# Minibinder design against a bacterial antitoxin

Target, a bacterial antitoxin: MRAVNYSHARNNLKSLIDDVDQNFEEYLITTKNNTKAMLISVDEYNAMKETLYLLSTPANRERLLESIQQIEAGRFSEKELIEE

Starting binder: NVISELLERLKPILKSYLEKEGVPDADSFASVLAFYIAKTAYKSRAAEKGGPLSKEEKEEMAESVVAKVIELLQ

Predicted starting complex, target first:
Amino acid sequence: MRAVNYSHARNNLKSLIDDVDQNFEEYLITTKNNTKAMLISVDEYNAMKETLYLLSTPANRERLLESIQQIEAGRFSEKELIEE
Amino acid sequence: NVISELLERLKPILKSYLEKEGVPDADSFASVLAFYIAKTAYKSRAAEKGGPLSKEEKEEMAESVVAKVIELLQ
């Protein structure tokens, strides 16, 4: 995640949109008014929403959290993503 | 774009496997896993390079990721 101020975001908006959409980037946009917002991709937003849905049941919660941990640790070859 | 295409390739592969294994909510699981697999693979390669991947590098990453997922799920 990278932080940018309002002036930078305004002047470079298309570039920031391309970056989040194509390069898995996230931007924190800050203003002088103590206002903060995030620029994220639609795919990341949808992944967050689906994650929240899956966390609503205990079995899905345990399976999902373990799978994400293994993916983020680079353990794809251990096949722990879906062993249930 | 290359990333969107990668996600659309990964989802059905993951969903089919999850359904075969009896995992509930396979669509939602497949979508979340596809996103995190692609993001992790991208970030690892971008960190090693020291910057964002070119289109060609993303295409190579995408093919490698799809192949690895198919291998892991066999």
């Amino acid at each position: 995640m990278r932080a940018v101020n309002y002036s930078h975001a305004r002047n470079n908006l298309k570039s920031l949109i391309d970056d989040v959409d194509q390069n898995f980037e996230e931007y924190l946009i800050t203003t002088k008014n103590n206002t903060k917002a995030m620029l994220i991709s639609v795919d990341e937003y949808n992944a967050m929403k689906e994650t929240l849905y899956l966390l609503s049941t205990p079995a899905n919660r345990e399976r999902l959290l373990e799978s994400i941990q293994q993916i983020e640790a680079g353990r794809f070859s251990e096949k722990e993503l879906i062993e249930e | 774009n290359v990333i969107s295409e990668l996600l659309e390739r990964l989802k059905p592969i993951l969903k089919s496997y999850l359904e075969k294994e009896g995992v509930p909510d396979a669509d939602s699981f497949a979508s979340v896993l596809a996103f995190y697999i692609a993001k992790t693979a991208y970030k690892s390669r971008a960190a090693e390079k020291g910057g964002p991947l070119s289109k060609e590098e993303k295409e190579e990453m995408a093919e490698s990721v799809v192949a690895k997922v198919i291998e892991l799920l066999q």

All structures and binding outcomes here came from prediction, and none was measured.

## Around the target's Phe24 and Arg63

Trial 1 changed the starting binder's Pro12 to Gln and Lys39 to Arg. The predicted affinity improved, and this design became the template. Arg39 kept the lysine's packing on the target's Phe24 and its salt bridge to Glu26, but dropped the bridge to Glu44. Neither residue at position 12 made steady contact with the target. Removing a proline may have steadied the binder's first helix, though the contacts did not explain the gain.

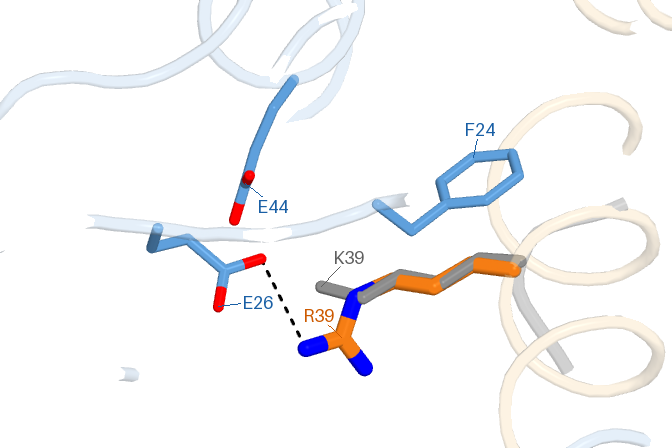
Lys39 to Arg beside the target's Phe24, Glu26 and Glu44, with the old side chain gray, the new one orange and target residues blue. In every panel, a dashed line is a polar contact in that particular model; the discussion ignores those that don't recur across predictions.

Trial 2 changed Ser16 to Glu, Leu18 to Phe and Ala30 to Gly. The set was a predicted upgrade to binding and was carried forward in the template. Leu18 had originally packed on the target's Ile82, whereas Phe18 grazed Arg63 and Ser67. Positions 16 and 30 had no steady contacts, but the binder's Tyr36 gained a hydrogen bond to the target's Glu72. The helices may have settled differently, and no single substitution could be credited.

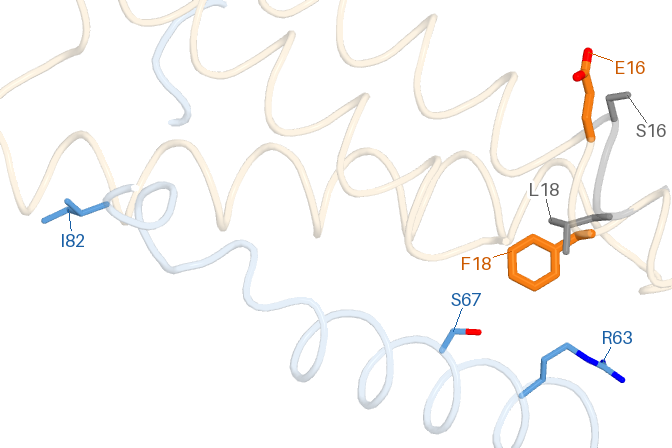
Leu18 to Phe and Ser16 to Glu, with the target's Arg63, Ser67 and Ile82.

Trial 3 gave the binder Ile3 to Glu, Phe35 to Val and Arg39 to Glu. It was expected to bind far worse, and the template stood. The variant could not be placed reliably on the target. All three original residues had packed on the target's Phe24, with Phe35 also covering Asp43, Glu44 and Ala47. Shrinking that ring while bringing carboxylates toward an acidic surface plausibly cost both packing and charge complementarity.

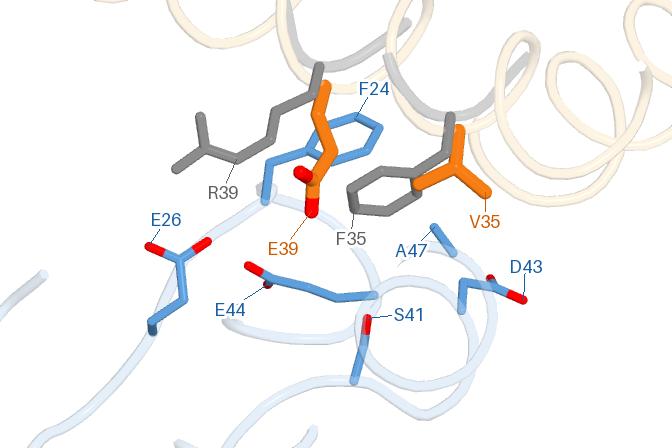
Phe35 to Val and Arg39 to Glu, laid onto the template's pose near the target's Phe24, Glu26, Asp43 and Glu44.

Trial 4 changed Asn1 to Ala, Phe35 to Tyr and Arg45 to Asn. Predicted affinity was essentially unaltered, so the template was kept. Tyr35 covered the same target residues as phenylalanine, suggesting room for a hydroxyl on the ring. Ala1 gave up a hydrogen bond to the target's Asp21 and packing on Gln22, and Asn45 lost a faint contact with Glu80. These peripheral contacts appeared dispensable.

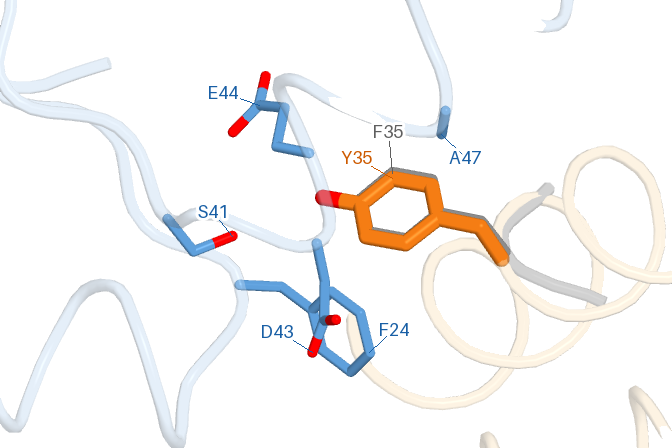
Phe35 to Tyr against the target's Phe24, Asp43, Glu44 and Ala47.

## The target's Leu54 patch and acidic face

Trial 5 changed Phe29 to Ile and Leu72 to Val. The pair was a large downgrade to modelled binding and was dropped. Phe29 had spanned the target's Leu54, Asn60, Arg63 and Leu64, while isoleucine reached only Leu54. The binder's residue 72 shifted from the target's Phe76 to Ile82, and its Tyr36 lost the bond to Glu72. A short, branched side chain probably left the Phe29 site underfilled, although Val72 may have contributed.

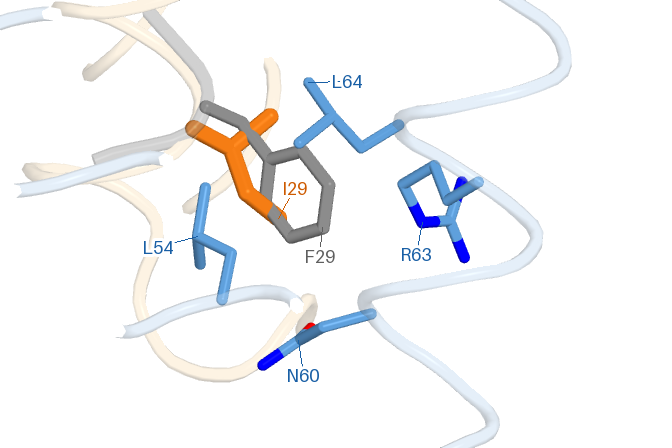
Phe29 to Ile among the target's Leu54, Asn60, Arg63 and Leu64.

With Asn1 to Thr and Arg39 to Tyr in trial 6, the binder was predicted to bind about as well as the template, which stayed. Tyr39 still packed on the target's Phe24 and replaced the salt bridge to Glu26 with a hydrogen bond. Thr1 kept contact with the target's Gln22 but not Asp21. Position 39 seemed not to require a positive charge.

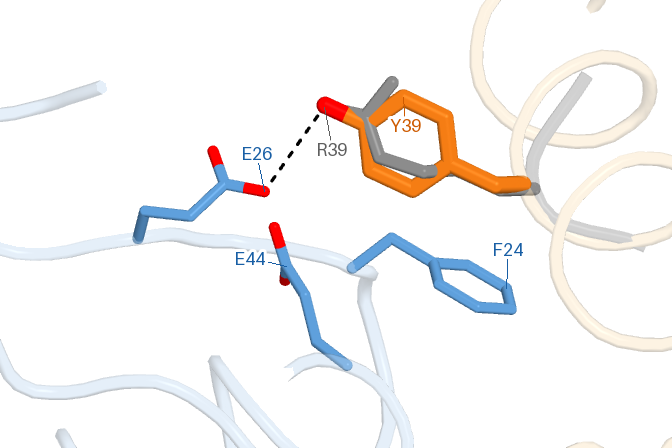
Arg39 to Tyr beside the target's Phe24, Glu26 and Glu44.

Trial 7 changed Val23 to Asn and Phe35 to His. Computed affinity stayed about level, and neither substitution was kept. His35 preserved the ring's packing and added a hydrogen bond to the target's Glu44. The binder's residue 23 left the target's Arg63, which instead met the binder's Phe18 and formed a salt bridge with its Glu21. The new polar contacts brought no net gain.

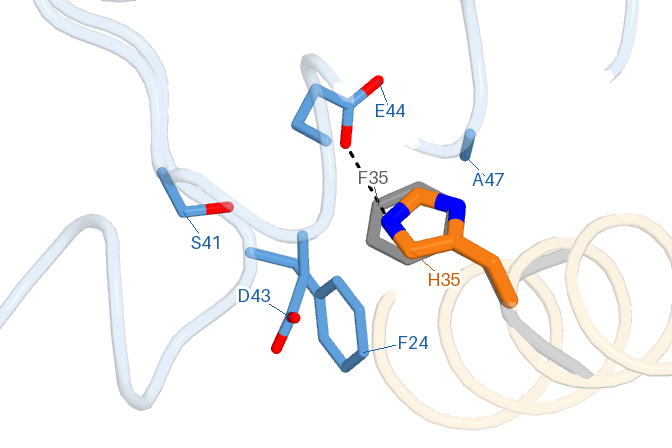
Phe35 to His near the target's Phe24, Asp43, Glu44 and Ala47.

Trial 8 changed Ser28 to Asp and Phe29 to Tyr. This was a severe predicted downgrade, and the template remained. Ser28 had hydrogen-bonded to the target's Glu50, whereas Asp28 put a negative charge beside that carboxylate. Tyr29 bonded to the target's Ser67 and Arg63 backbone but left Asn60, and the binder's Tyr36 lost Ile71 and Glu72. Charge repulsion was a likely cause, though the added hydroxyl may also have shifted the helix.

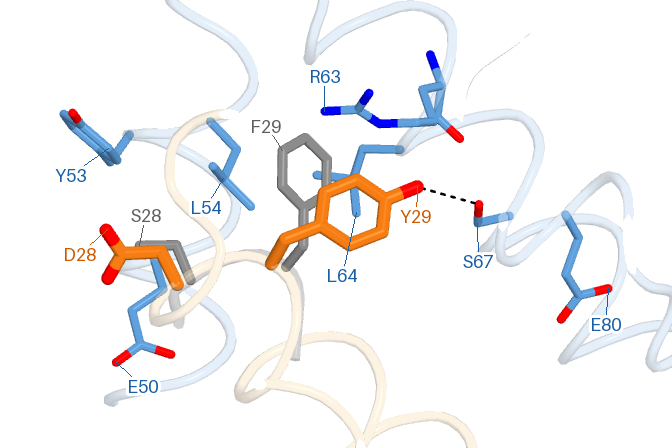
Phe29 to Tyr and Ser28 to Asp, with the target's Glu50, Leu54, Arg63 and Ser67.

Given Ile3 to Arg and Phe29 to His in trial 9, the binder was expected to bind worse, and the template was retained. Arg3 added salt bridges to the target's Asp21 and Asp43. His29 touched the same target residues as phenylalanine and hydrogen-bonded to Asn60. The contacts alone did not account for the loss. One possibility was the cost of stripping water from a polar ring set between the target's Leu54 and Leu64.

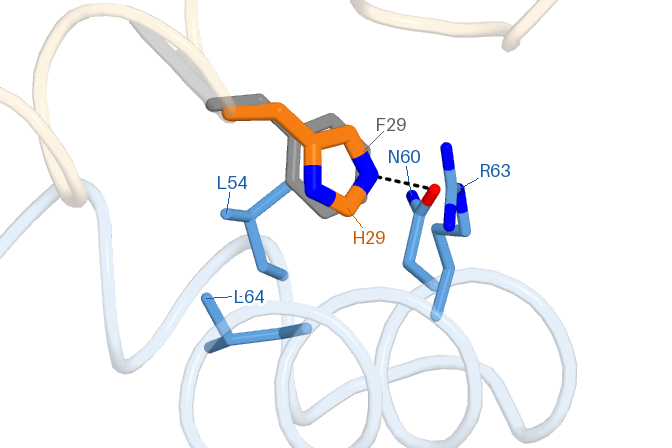
Phe29 to His among the target's Leu54, Asn60, Arg63 and Leu64.

## Along the target's helices from Glu50 to Phe76

Trial 10 changed Asp25 to Asn, Leu33 to Phe and Leu53 to Lys. Predicted affinity was badly compromised, and the set was discarded. Asn25 kept the hydrogen bonds to the target's Tyr53 and Asn60, and Lys53 lost only a glancing contact with the target's Asn23. Phe33 added the target's Leu64 and Ile68 to leucine's partners, Ser67 and Ile71. However, the binder's Val32 came off Leu54, and its Tyr36 came off Ile68 and Glu72. The larger ring may have displaced its neighbours.

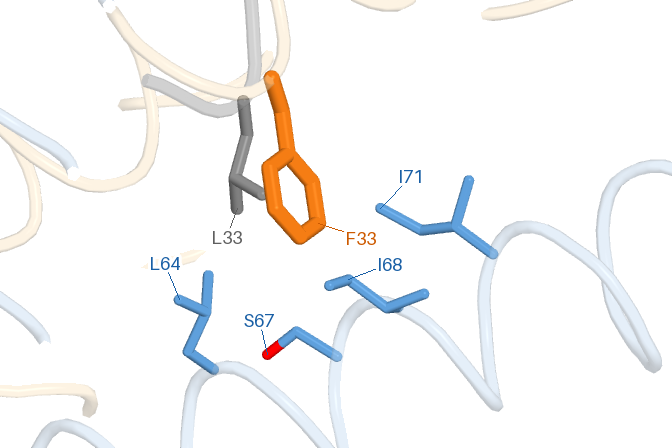
Leu33 to Phe against the target's Leu64, Ser67, Ile68 and Ile71.

Trial 11 changed Ser28 to Phe and Ser64 to His. The pair was a downgrade to predicted binding and was not adopted. Phe28 still packed on the target's Tyr53 and Leu54 but could not hydrogen-bond to Glu50. His64 bonded to the target's Glu80 backbone and packed on Leu81, where serine had only brushed Glu80. As in trial 8, losing the Ser28 hydroxyl may have mattered.

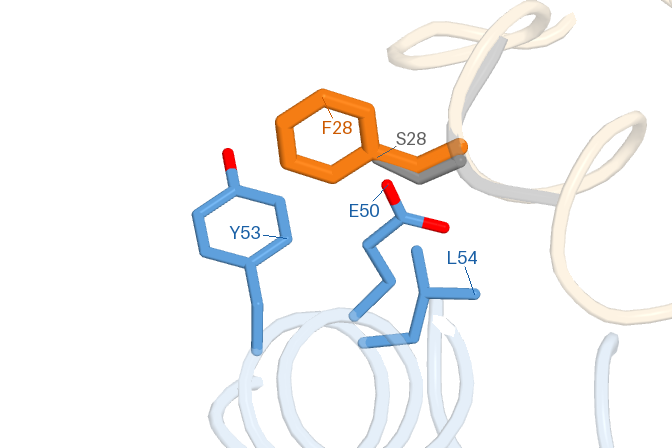
Ser28 to Phe beside the target's Glu50, Tyr53 and Leu54.

Trial 12 gave the binder Phe29 to Leu and Tyr42 to Phe. It was modelled to bind much more weakly, leaving the template in place. Leu29, like isoleucine earlier, reached only the target's Leu54. Phe42 stayed on the target's Phe24 but lost Asn23, to which tyrosine had hydrogen-bonded. The binder's Tyr36 also lost Ile71 and Glu72, and its Lys43 lost a salt bridge to Glu25. Hydrophobicity alone seemed insufficient at position 29.

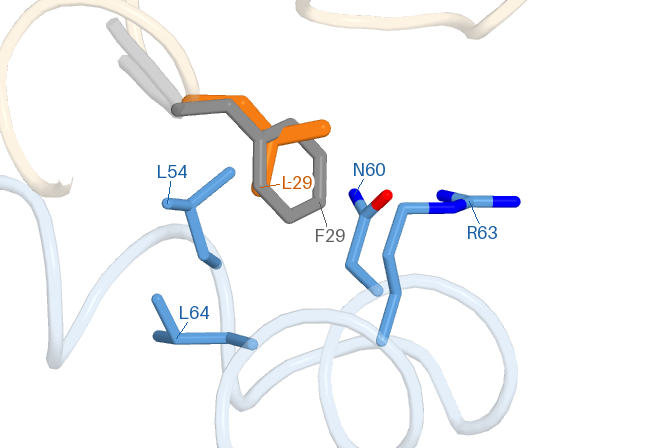
Phe29 to Leu among the target's Leu54, Asn60, Arg63 and Leu64.

Trial 13 returned Phe18 to Leu and changed Lys68 to Glu. Computed affinity fell, so the template stayed. Leu18 made no steady contact, and Glu68 packed on the target's Phe76 as lysine had. Elsewhere, the binder's Leu33 lost Ser67 and its Tyr36 lost Glu72. The ring at position 18 may have supported that arrangement, or the new carboxylate may have suited the target's acidic tail poorly.

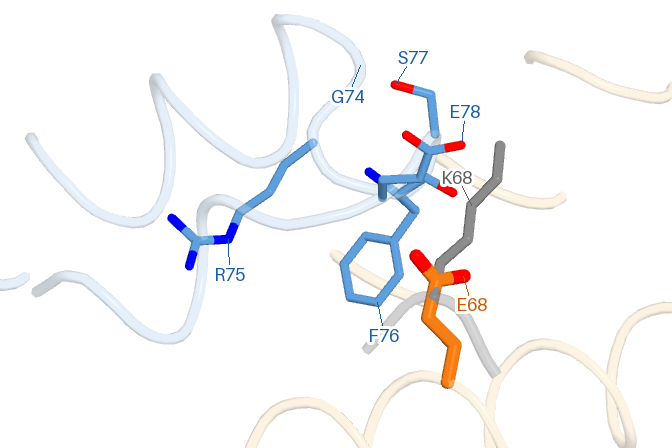
Lys68 to Glu near the target's Arg75, Phe76 and Glu78.

## The target's Phe24 face and the Leu54 to Ile71 surface

Trial 14 changed Phe18 to Tyr and Arg39 to His. The pair was roughly neutral for predicted binding and was not carried forward. Tyr18 packed on the target's Arg63 and hydrogen-bonded to Ser67, both of which phenylalanine had only grazed. His39 kept the target's Phe24 but lost Glu26. Either these changes offset each other, or neither polar contact counted for much.

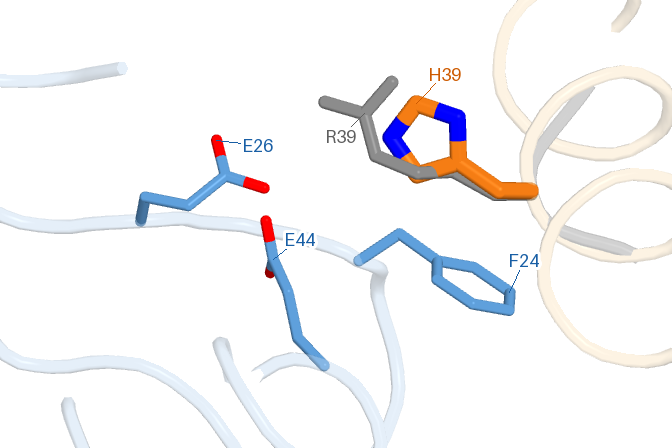
Arg39 to His beside the target's Phe24, Glu26 and Glu44.

With Phe35 to His and Glu48 to Lys in trial 15, the binder was expected to bind much as before, and the template held. His35 again kept its packing and bonded to the target's Glu44, which also formed a salt bridge with the binder's Arg39. Lys48 lost a marginal contact with the target's Lys79. This supported the view that position 35 accepted a polar ring.

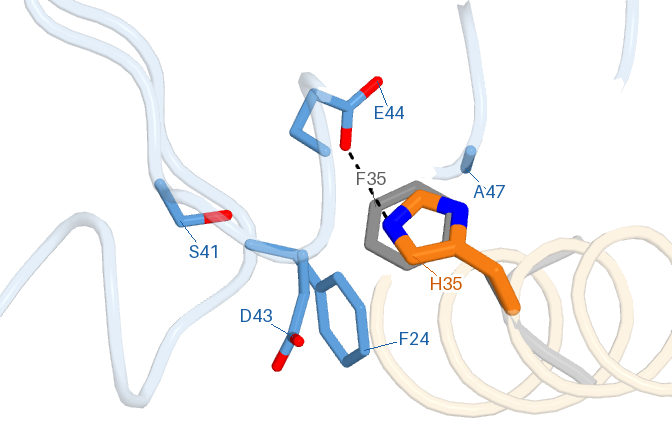
Phe35 to His with the target's Phe24, Asp43, Glu44 and Ala47.

Trial 16 changed Phe29 to Leu and Val32 to Ile. Predicted affinity dropped sharply, and both were discarded. Leu29 again touched only the target's Leu54. Ile32 kept valine's contacts with the target's Glu50, Thr51 and Leu54 and extended to Leu64, while the binder's Tyr36 lost Glu72. Extra bulk one helical turn away apparently could not replace the ring.

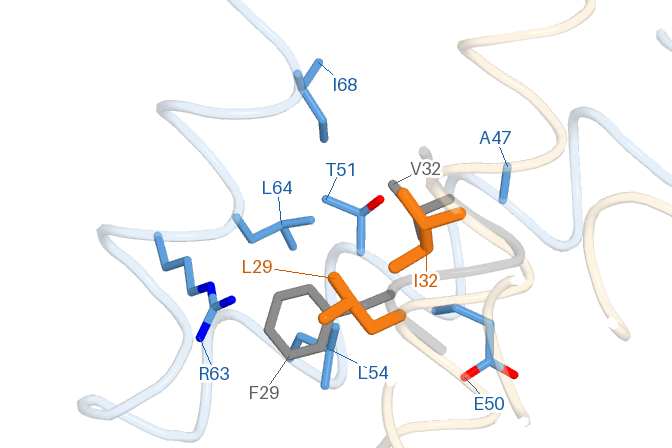
Val32 to Ile and Phe29 to Leu, with the target's Glu50, Thr51, Leu54 and Leu64.

Trial 17 changed Val23 to Asp, Phe29 to Ile and Glu48 to Lys. The set was a large downgrade in modelled binding, and the template stood. Asp23 gained a salt bridge to the target's Arg63, but Ile29 reached only Leu54 and Arg63. The binder's Tyr36 lost Ile68, Ile71 and Glu72. Lys48 made no steady contact and had been tolerated in trial 15, leaving the missing ring as the likeliest cause.

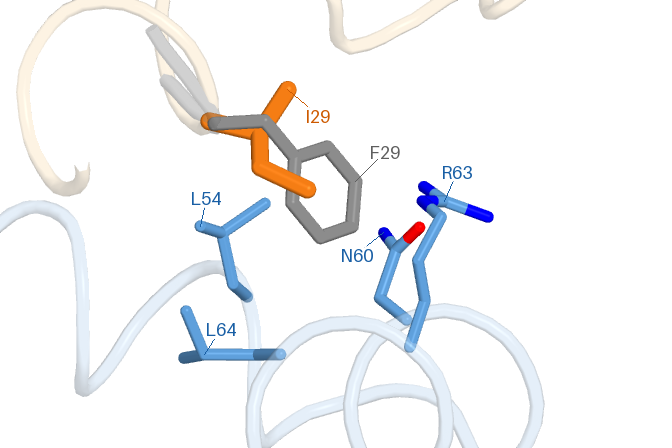
Phe29 to Ile with the target's Leu54, Asn60, Arg63 and Leu64.

Given Phe18 to His and Leu33 to Arg in trial 18, the binder was predicted to bind far worse, and neither substitution was kept. His18 made no steady contact. Arg33 hydrogen-bonded to the target's Ser67 but gave up leucine's packing there and on Ile71. The binder's Tyr36 again lost Ile68, Ile71 and Glu72. A long, charged side chain probably fitted this largely nonpolar surface poorly.

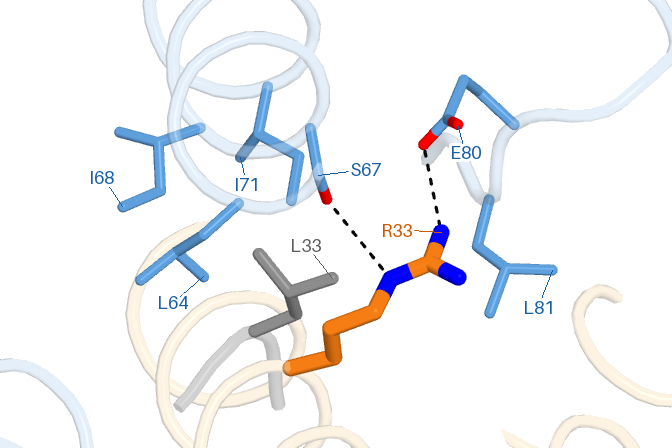
Leu33 to Arg near the target's Leu64, Ser67, Ile68 and Ile71.

## The interface as a whole

The best design was the template from trial 2, carrying Pro12 to Gln, Ser16 to Glu, Leu18 to Phe, Ala30 to Gly and Lys39 to Arg. It was predicted to bind far better than the starting binder, with a confidently modelled interface.

Final binder: NVISELLERLKQILKEYFEKEGVPDADSFGSVLAFYIARTAYKSRAAEKGGPLSKEEKEEMAESVVAKVIELLQ

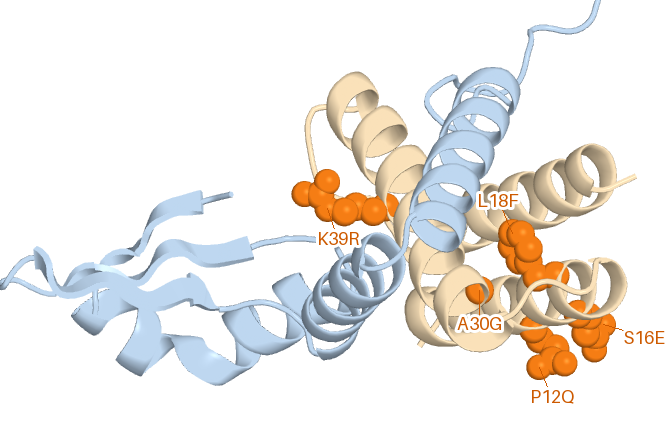
The final complex, with the target pale blue, the binder pale orange and side chains that differ from the start as orange spheres.

Because substitutions always came in groups, the preferences at individual positions are inferences. The predictions favored an interface carried by the binder's second helix, above all by Phe29 against the target's Leu54, Asn60, Arg63 and Leu64. Every variant with Ile, Leu, Tyr or His there fared worse. Nearby, they favored the small hydrogen-bonding Ser28 beside the target's Glu50, and the moderately sized, nonpolar Leu33 against Ser67 and Ile71. The binder's Tyr36 was never substituted, but every variant that lost its bond to the target's Glu72 had weaker predicted binding.

The target's Phe24 face was more forgiving. The predictions accepted a ring at binder position 35, whether Phe, Tyr or His, and Arg, Tyr or His packing on Phe24 from position 39. At position 18, they leaned toward Phe or Tyr.

They disfavored acidic residues facing the target's carboxylates, aliphatic replacements for the rings at 29 and 35, and added bulk or charge at 28 and 33. Extra hydrogen bonds and salt bridges did not rescue predicted binding when the central packing was disturbed.